How can an antibody grip a surface where small nonpolar side chains lie among charged ones? Burying valine or proline is generally favorable, but stripping water from a carboxylate costs energy unless a polar partner takes its place. A loop-rich site on a CBS domain-containing protein from Actinomycetes posed this problem for an antibody Fv. All structures and outcomes here came from computational prediction, and none was measured in an assay.

Target sequence: MRARDMAVGYESVTVDSPALDGARLLAEHRLPGLLVLDGGTPVAILPASQLVKVIVPGYVIEDPALAAVVDERHADRLCAALAGRTVGDCLPNPAVAPPVAAPDDTALEVAALMARERSPLVAVVDTDKAGPNLLGVITASQLLHRLLAVND

Starting Fv: VH: QVQLQESGPGLVKPSETLSLTCTVSGGLSSNARWSWIRQPPGKGLEWIGYITVDGTTYYNPSLKSRVTISVDTAKNQFSLNLNSVTAADTAVYYCARKIIDLRPGGTLTFYFDVWGQGTPVTVSS VL: DIVMTQSPLSLPVTPGEPASMSCRSSQSLVNPRGKNYLDWYLQKPGQSPQLLIYLGSKRFSGVSDRFSGSGSGTNFTLKISRVEAEDVGVYYCMQNVWRLSTFGPGTKVDIK

Numbering is sequential along each chain rather than by an antibody scheme. Binder residues are marked VH or VL, and all others belong to the target. Each variant was compared with the current lead, initially the starting Fv.

## Variant 1

With phenylalanine in place of VH Asn31, asparagine in place of both VH Tyr50 and VH Thr52, and lysine in place of VL Asn31, predicted affinity probably sank far below the current lead's. The original residues had, respectively, touched Gly131 and Pro132, hydrogen-bonded to Asp38, rested against Gly39 and met Pro94. No reliable binding arrangement emerged, and no single replacement could be blamed.

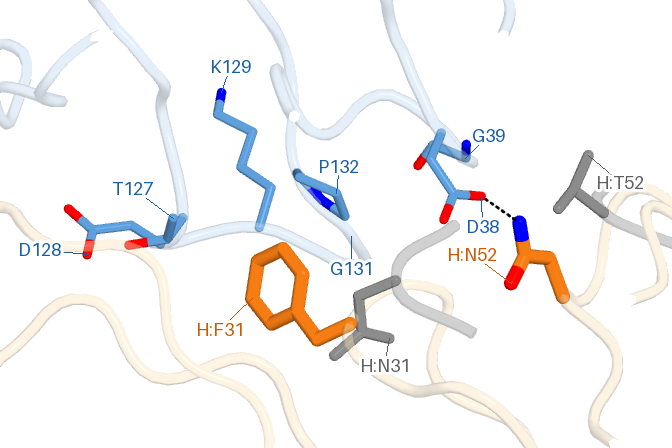
Phenylalanine in place of VH Asn31 and asparagine in place of VH Thr52 near Asp38, Gly39 and Pro132, with old side chains gray, new ones orange and target residues blue. These views use one predicted model apiece and draw its polar contacts as dashes; the text goes by what most predictions agree on, which may be fewer bonds.

## Variant 2

Glycine in place of VH Arg33, with valine in place of VH Thr57, seemed to hurt modelled binding severely. The arginine had formed a salt bridge with Asp38, while the threonine only grazed Asp16. The variant could not be placed with confidence, but removing a partner of Asp38 without supplying another was a plausible cause.

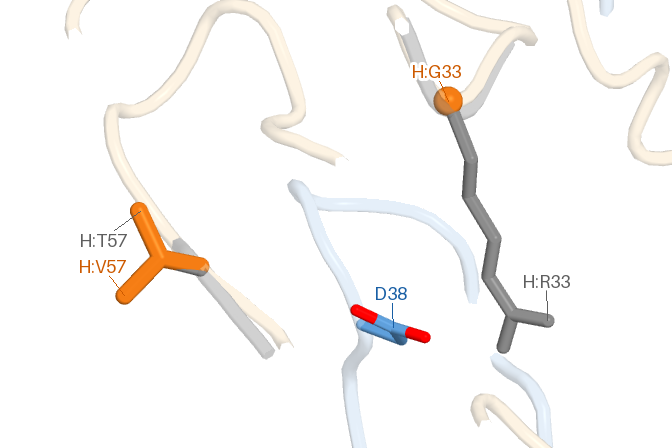
Glycine in place of VH Arg33 and valine in place of VH Thr57, overlaid on the earlier pose with Asp38.

## Variant 3

The variant with serine in place of VL Arg33 may well have bound less tightly than the current lead, by prediction. Arginine had lain against Val96 and paired with Glu117. Short, neutral serine probably could not preserve those contacts, although the new geometry was uncertain.

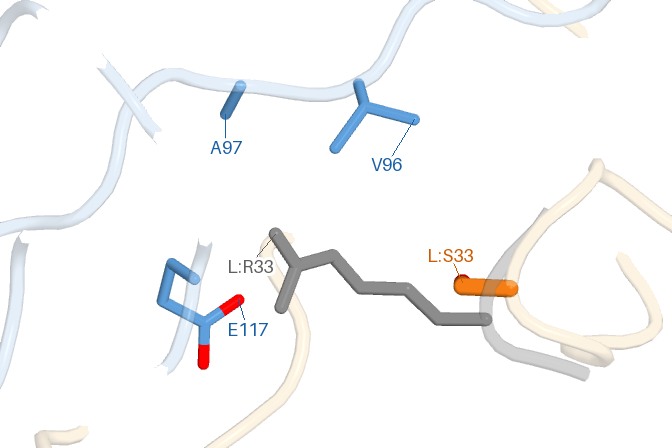
Serine in place of VL Arg33, overlaid on the earlier pose with Val96, Ala97 and Glu117.

## Variant 4

With isoleucine in place of VH Thr57 and aspartate in place of VL Asn31, predicted binding was better, and both were carried forward. As before, the VH position only brushed Asp16 and the VL position rested on Pro94. Elsewhere, VH Leu102 exchanged Pro42 and Val100 for Pro132, VH Leu108 reached Pro98, and VH Phe110 met Val43. The contacts at the replaced positions did not explain the gain.

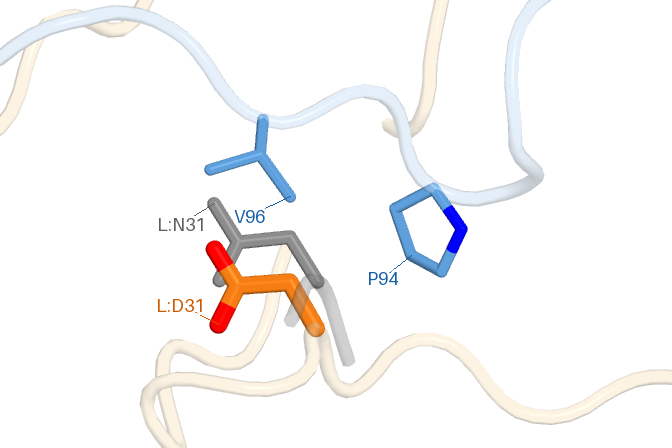
Aspartate in place of VL Asn31 beside Pro94 and Val96, with the old binder overlaid on the new pose.

## Variant 5

With proline in place of VH Leu108, computed affinity probably rose, making this the current lead. Proline kept leucine's contacts with Ala97 and Val100 but gave up Pro98, while VH Thr107 gained a hydrogen bond to Glu117. Because its ring restricts backbone rotation, proline may have steadied CDR-H3 against this nonpolar stretch.

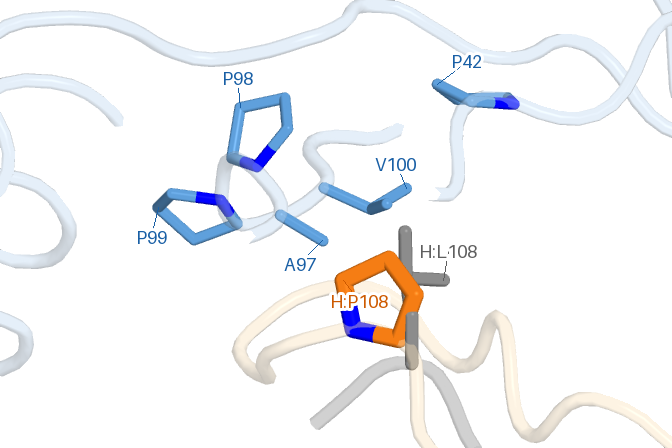
Proline in place of VH Leu108, with Pro42 and Ala97 through Val100.

## Variant 6

Leucine in place of VH Pro104, with methionine in place of VL Pro32, seemed to hurt predicted binding. Methionine retained the contact with Val96, but leucine lost proline's hold on Ala101 and Ala102. Hydrogen bonds from VH Gly105 to Val100 and VH Thr107 to Glu117 also vanished. New contacts made by VH Leu102 and VL Arg33 apparently did not compensate. A disturbed CDR-H3 seemed the likelier cause, though neither replacement was tested alone.

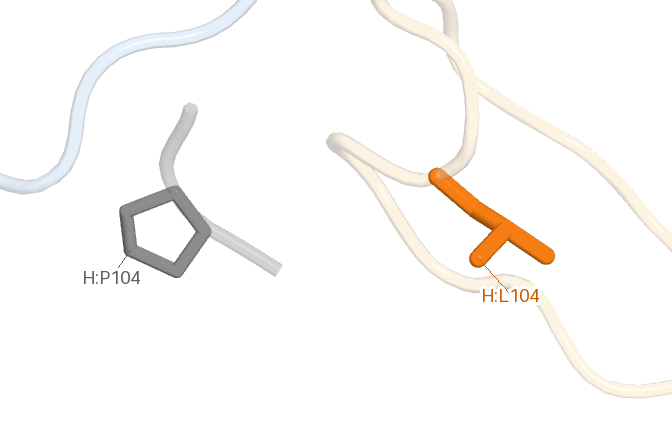
Leucine in place of VH Pro104, with the old binder overlaid on the new pose and no target residue close enough to draw.

## Variant 7

Taken alone, phenylalanine in place of VL Lys35 may well have made modelled binding far weaker. Lysine's salt bridge with Glu117 gave way to simple contact with the ring. A hydrocarbon cannot balance a carboxylate's charge, which probably accounted for the loss.

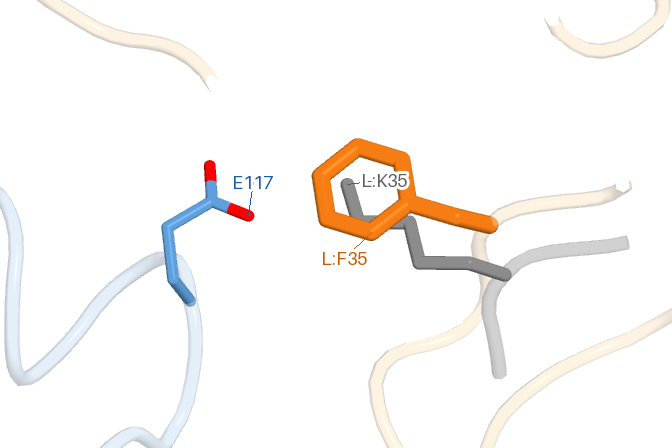
Phenylalanine in place of VL Lys35, beside Glu117.

## Variant 8

With phenylalanine in place of VH Gly105, expected binding was far worse. Glycine's backbone had hydrogen-bonded to Arg116 and to the backbone of Val100. Phenylalanine kept the first bond and leaned on Glu109 and Arg116, but lost the second. VH Pro104 also left Ala102, and VL Arg33 left Val96. The added bulk apparently prevented the two main chains from approaching closely.

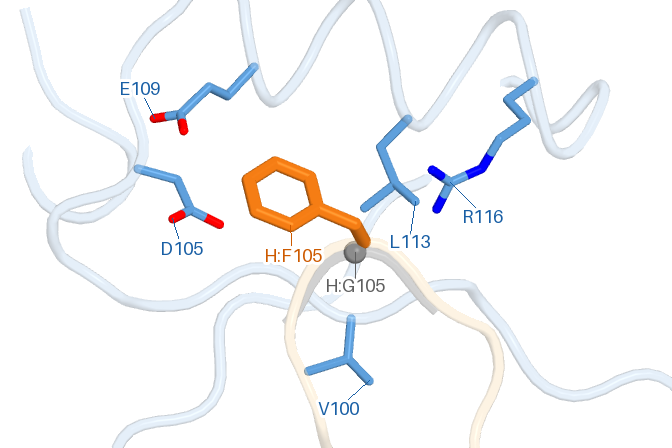
Phenylalanine in place of VH Gly105, with Val100, Glu109 and Arg116.

## Variant 9

With proline in place of VH Phe110, predicted affinity probably climbed above the current lead's, and the replacement was kept. Phenylalanine had touched Val43, whereas proline had no lasting target contact. VH Tyr50 now pressed against Asp38, VH Thr107 traded its Glu117 bond for contact with Pro99, and VL Arg33 bonded to the Glu117 backbone, although VL Trp98 lost Val15 and Val43. The benefit was presumably indirect, through loop shape.

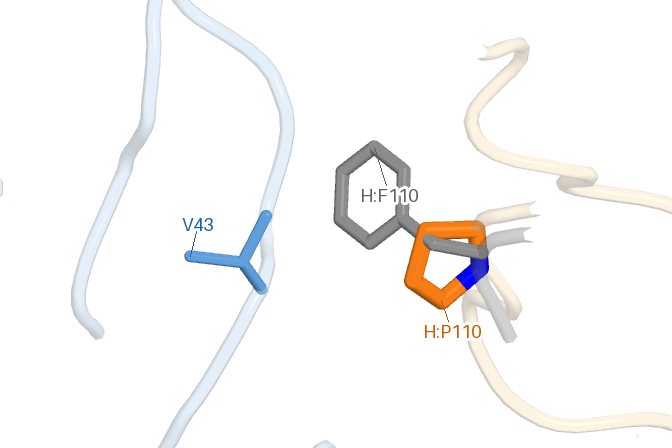
Proline in place of VH Phe110, with Val43.

## Variant 10

Serine in place of both VH Asp54 and VH Gly106, asparagine in place of VL Arg33 and threonine in place of VL Val97 together seemed to help computed binding. All four entered the current lead.

VH Asp54 had rested on Gly39, near the like-charged Asp38. Serine instead hydrogen-bonded to Asp38, as did VH Thr52, while VH Arg33 and VH Tyr50 let go of it. VH Thr56 gained a bond to Asp16, and VH Ser106 preserved glycine's backbone bond with Val100.

VL Asn33 kept only the Glu117 backbone bond out of arginine's several contacts. VL Thr97 still touched Pro94 and added hydrogen bonds to Asn93 and, backbone to backbone, Ala95. Reduced repulsion and new hydrogen bonds plausibly contributed, but the credit could not be divided.

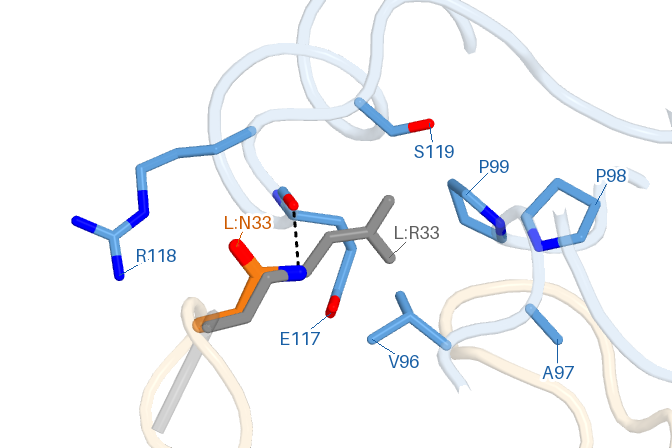
Asparagine in place of VL Arg33, with Val96, Ala97, Glu117 and Ser119.

## Variant 11

This variant had alanine in place of VH Pro108, leucine in place of VL Val30, alanine in place of VL Phe60 and valine in place of VL Thr97. In the model, it may well have bound far less tightly than the current lead. VL Val30 had scarcely reached Pro94, and VL Phe60 had no consistent contact. Suspicion therefore fell on losing the proline against Ala97 and Val100 or the threonine's bond to Asn93, though no dependable structure was available to check this.

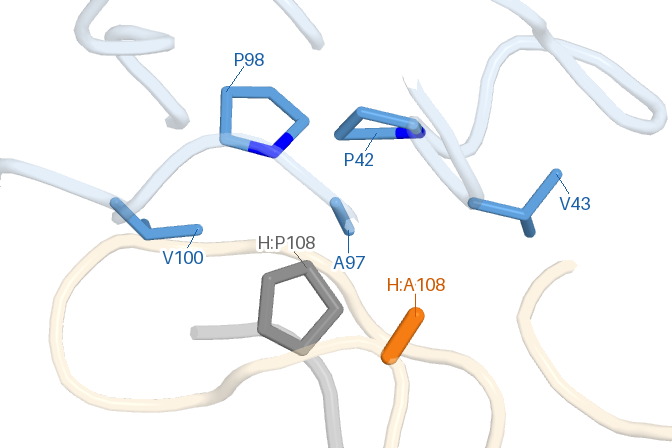
Alanine in place of VH Pro108, overlaid on the earlier pose with Ala97, Pro98 and Val100.

## Variant 12

With histidine in place of VH Ser54, predicted binding was essentially unaffected, so serine stayed. Histidine lay against Gly39 instead of bonding to Asp38, and VH Thr52 also lost Asp38. Those particular hydrogen bonds thus appeared dispensable.

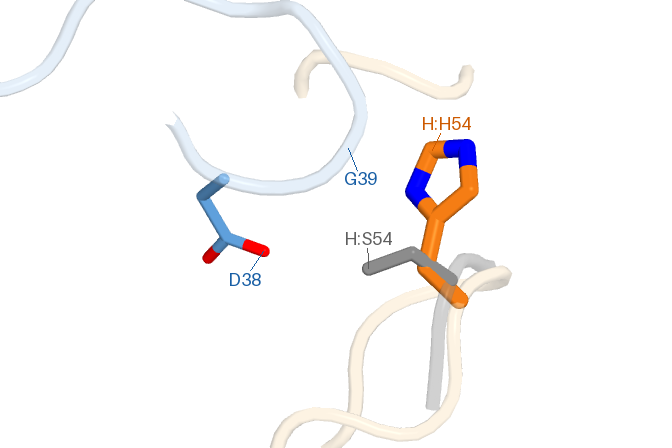
Histidine in place of VH Ser54, with Asp38 and Gly39.

## Variant 13

With valine in place of VH Thr52 and tyrosine in place of VL Lys35, modelled affinity probably fell far below the current lead's. The replacements removed a hydroxyl bonded to Asp38 and a charge paired with Glu117, and no trustworthy complex resulted. The earlier result with phenylalanine at VL position 35 made loss of the lysine the stronger suspect.

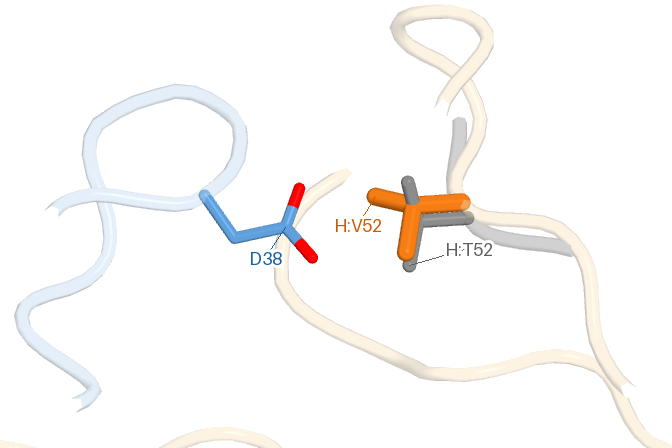
Valine in place of VH Thr52, overlaid on the earlier pose with Asp38.

## Variant 14

Aspartate in place of VL Ser28 seemed not to matter for predicted binding and was not kept. Both residues merely skimmed Pro94, so the added charge probably remained in water at the rim of the interface.

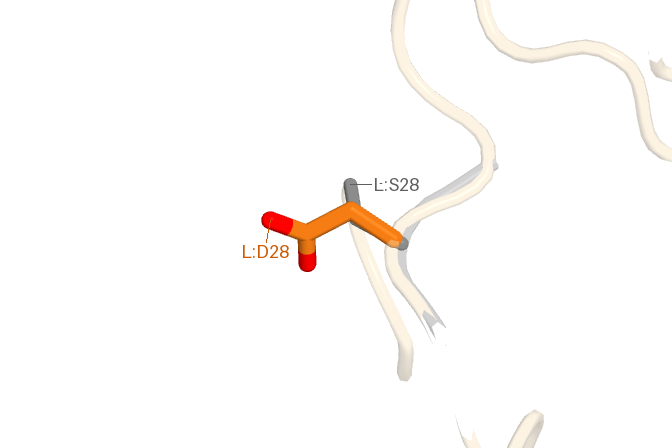
Aspartate in place of VL Ser28, with no target residue close enough to draw.

## Variant 15

This variant had methionine in place of VH Leu102, leucine in place of VH Ser106, tyrosine in place of VL Pro32 and glycine in place of VL Trp98. By prediction, it may well have bound far more weakly than the current lead. VH Leu102 had touched Thr41 and Pro132, VH Ser106 had paired with the Val100 backbone, and VL Pro32 had been peripheral. VL Trp98 had covered Val15, Val43, Leu91 and Ala95 and bonded to the Gly88 backbone. Deleting that large ring was plausibly costly, but its effect was not isolated and the variant's placement was uncertain.

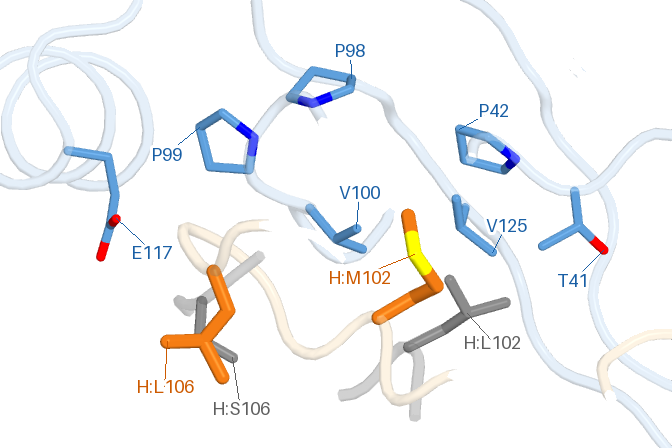
Methionine in place of VH Leu102 and leucine in place of VH Ser106, overlaid on the earlier pose with Thr41, Pro99 and Val100.

## Variant 16

With isoleucine in place of VH Thr52, computed binding was about the same, and threonine stayed. Isoleucine still touched Asp38 but lacked the hydrogen bond, and VH Ser54 lost its own. VH Thr56 gained a backbone bond to Asp38, while its bond to Asp16 became simple contact. This tolerance reinforced the suspicion that variant 13 had suffered mainly from losing VL Lys35.

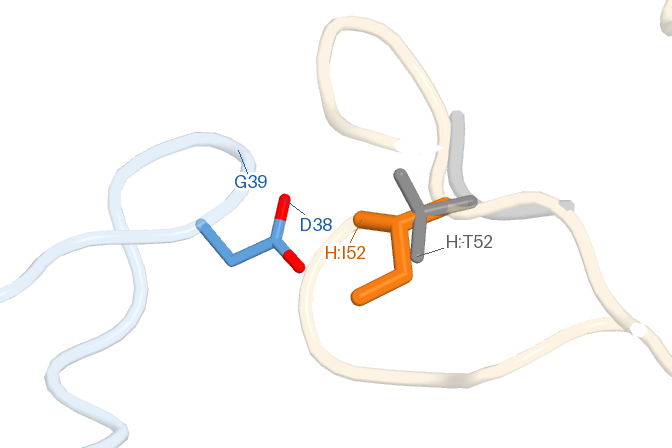
Isoleucine in place of VH Thr52, with Asp38 and Gly39.

## What the predictions favored

Variant 10 was the best design overall, with predicted binding far better than the starting Fv's. It carried VH Ser54, Ile57, Ser106, Pro108 and Pro110, together with VL Asp31, Asn33 and Thr97.

Final Fv: VH: QVQLQESGPGLVKPSETLSLTCTVSGGLSSNARWSWIRQPPGKGLEWIGYITVSGTIYYNPSLKSRVTISVDTAKNQFSLNLNSVTAADTAVYYCARKIIDLRPGSTPTPYFDVWGQGTPVTVSS VL: DIVMTQSPLSLPVTPGEPASMSCRSSQSLVDPNGKNYLDWYLQKPGQSPQLLIYLGSKRFSGVSDRFSGSGSGTNFTLKISRVEAEDVGVYYCMQNTWRLSTFGPGTKVDIK

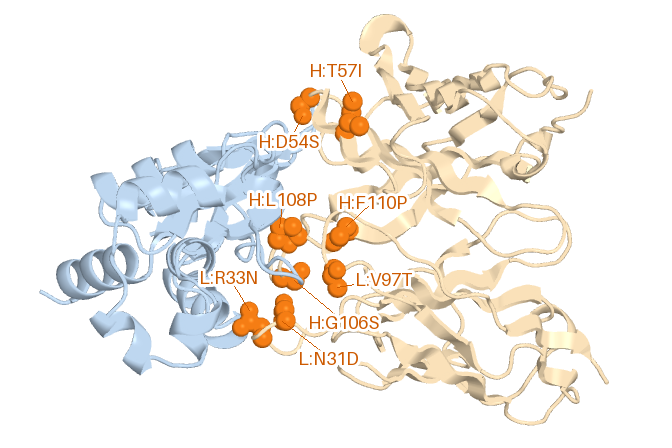
The final complex, with the target pale blue, the binder pale orange and side chains that differ from the start as orange spheres.

The predictions favored a CDR-H3 fitted closely to the target's Ala97 to Ala102 stretch. VH Pro104 and VH Pro108 supplied compact nonpolar contact, VH Gly105 and VH Ser106 offered backbone bonds to Val100, and VH Pro110 probably shaped the loop. In the light chain, they favored a positive side chain at VL position 35 for Glu117. Combined replacements also pointed, less certainly, to a large aromatic at VL position 98 for the hydrophobic patch and a hydroxyl at VL position 97 for Asn93.

Around Asp38, neutral residues at VH positions 52, 54 and 56 served well, and the exact hydrogen-bond pattern could vary. The changes to avoid, by these predictions, were bulk at VH position 105, an aromatic ring in place of VL Lys35, and probably removing a partner of Asp38 or Glu117 without compensating contacts.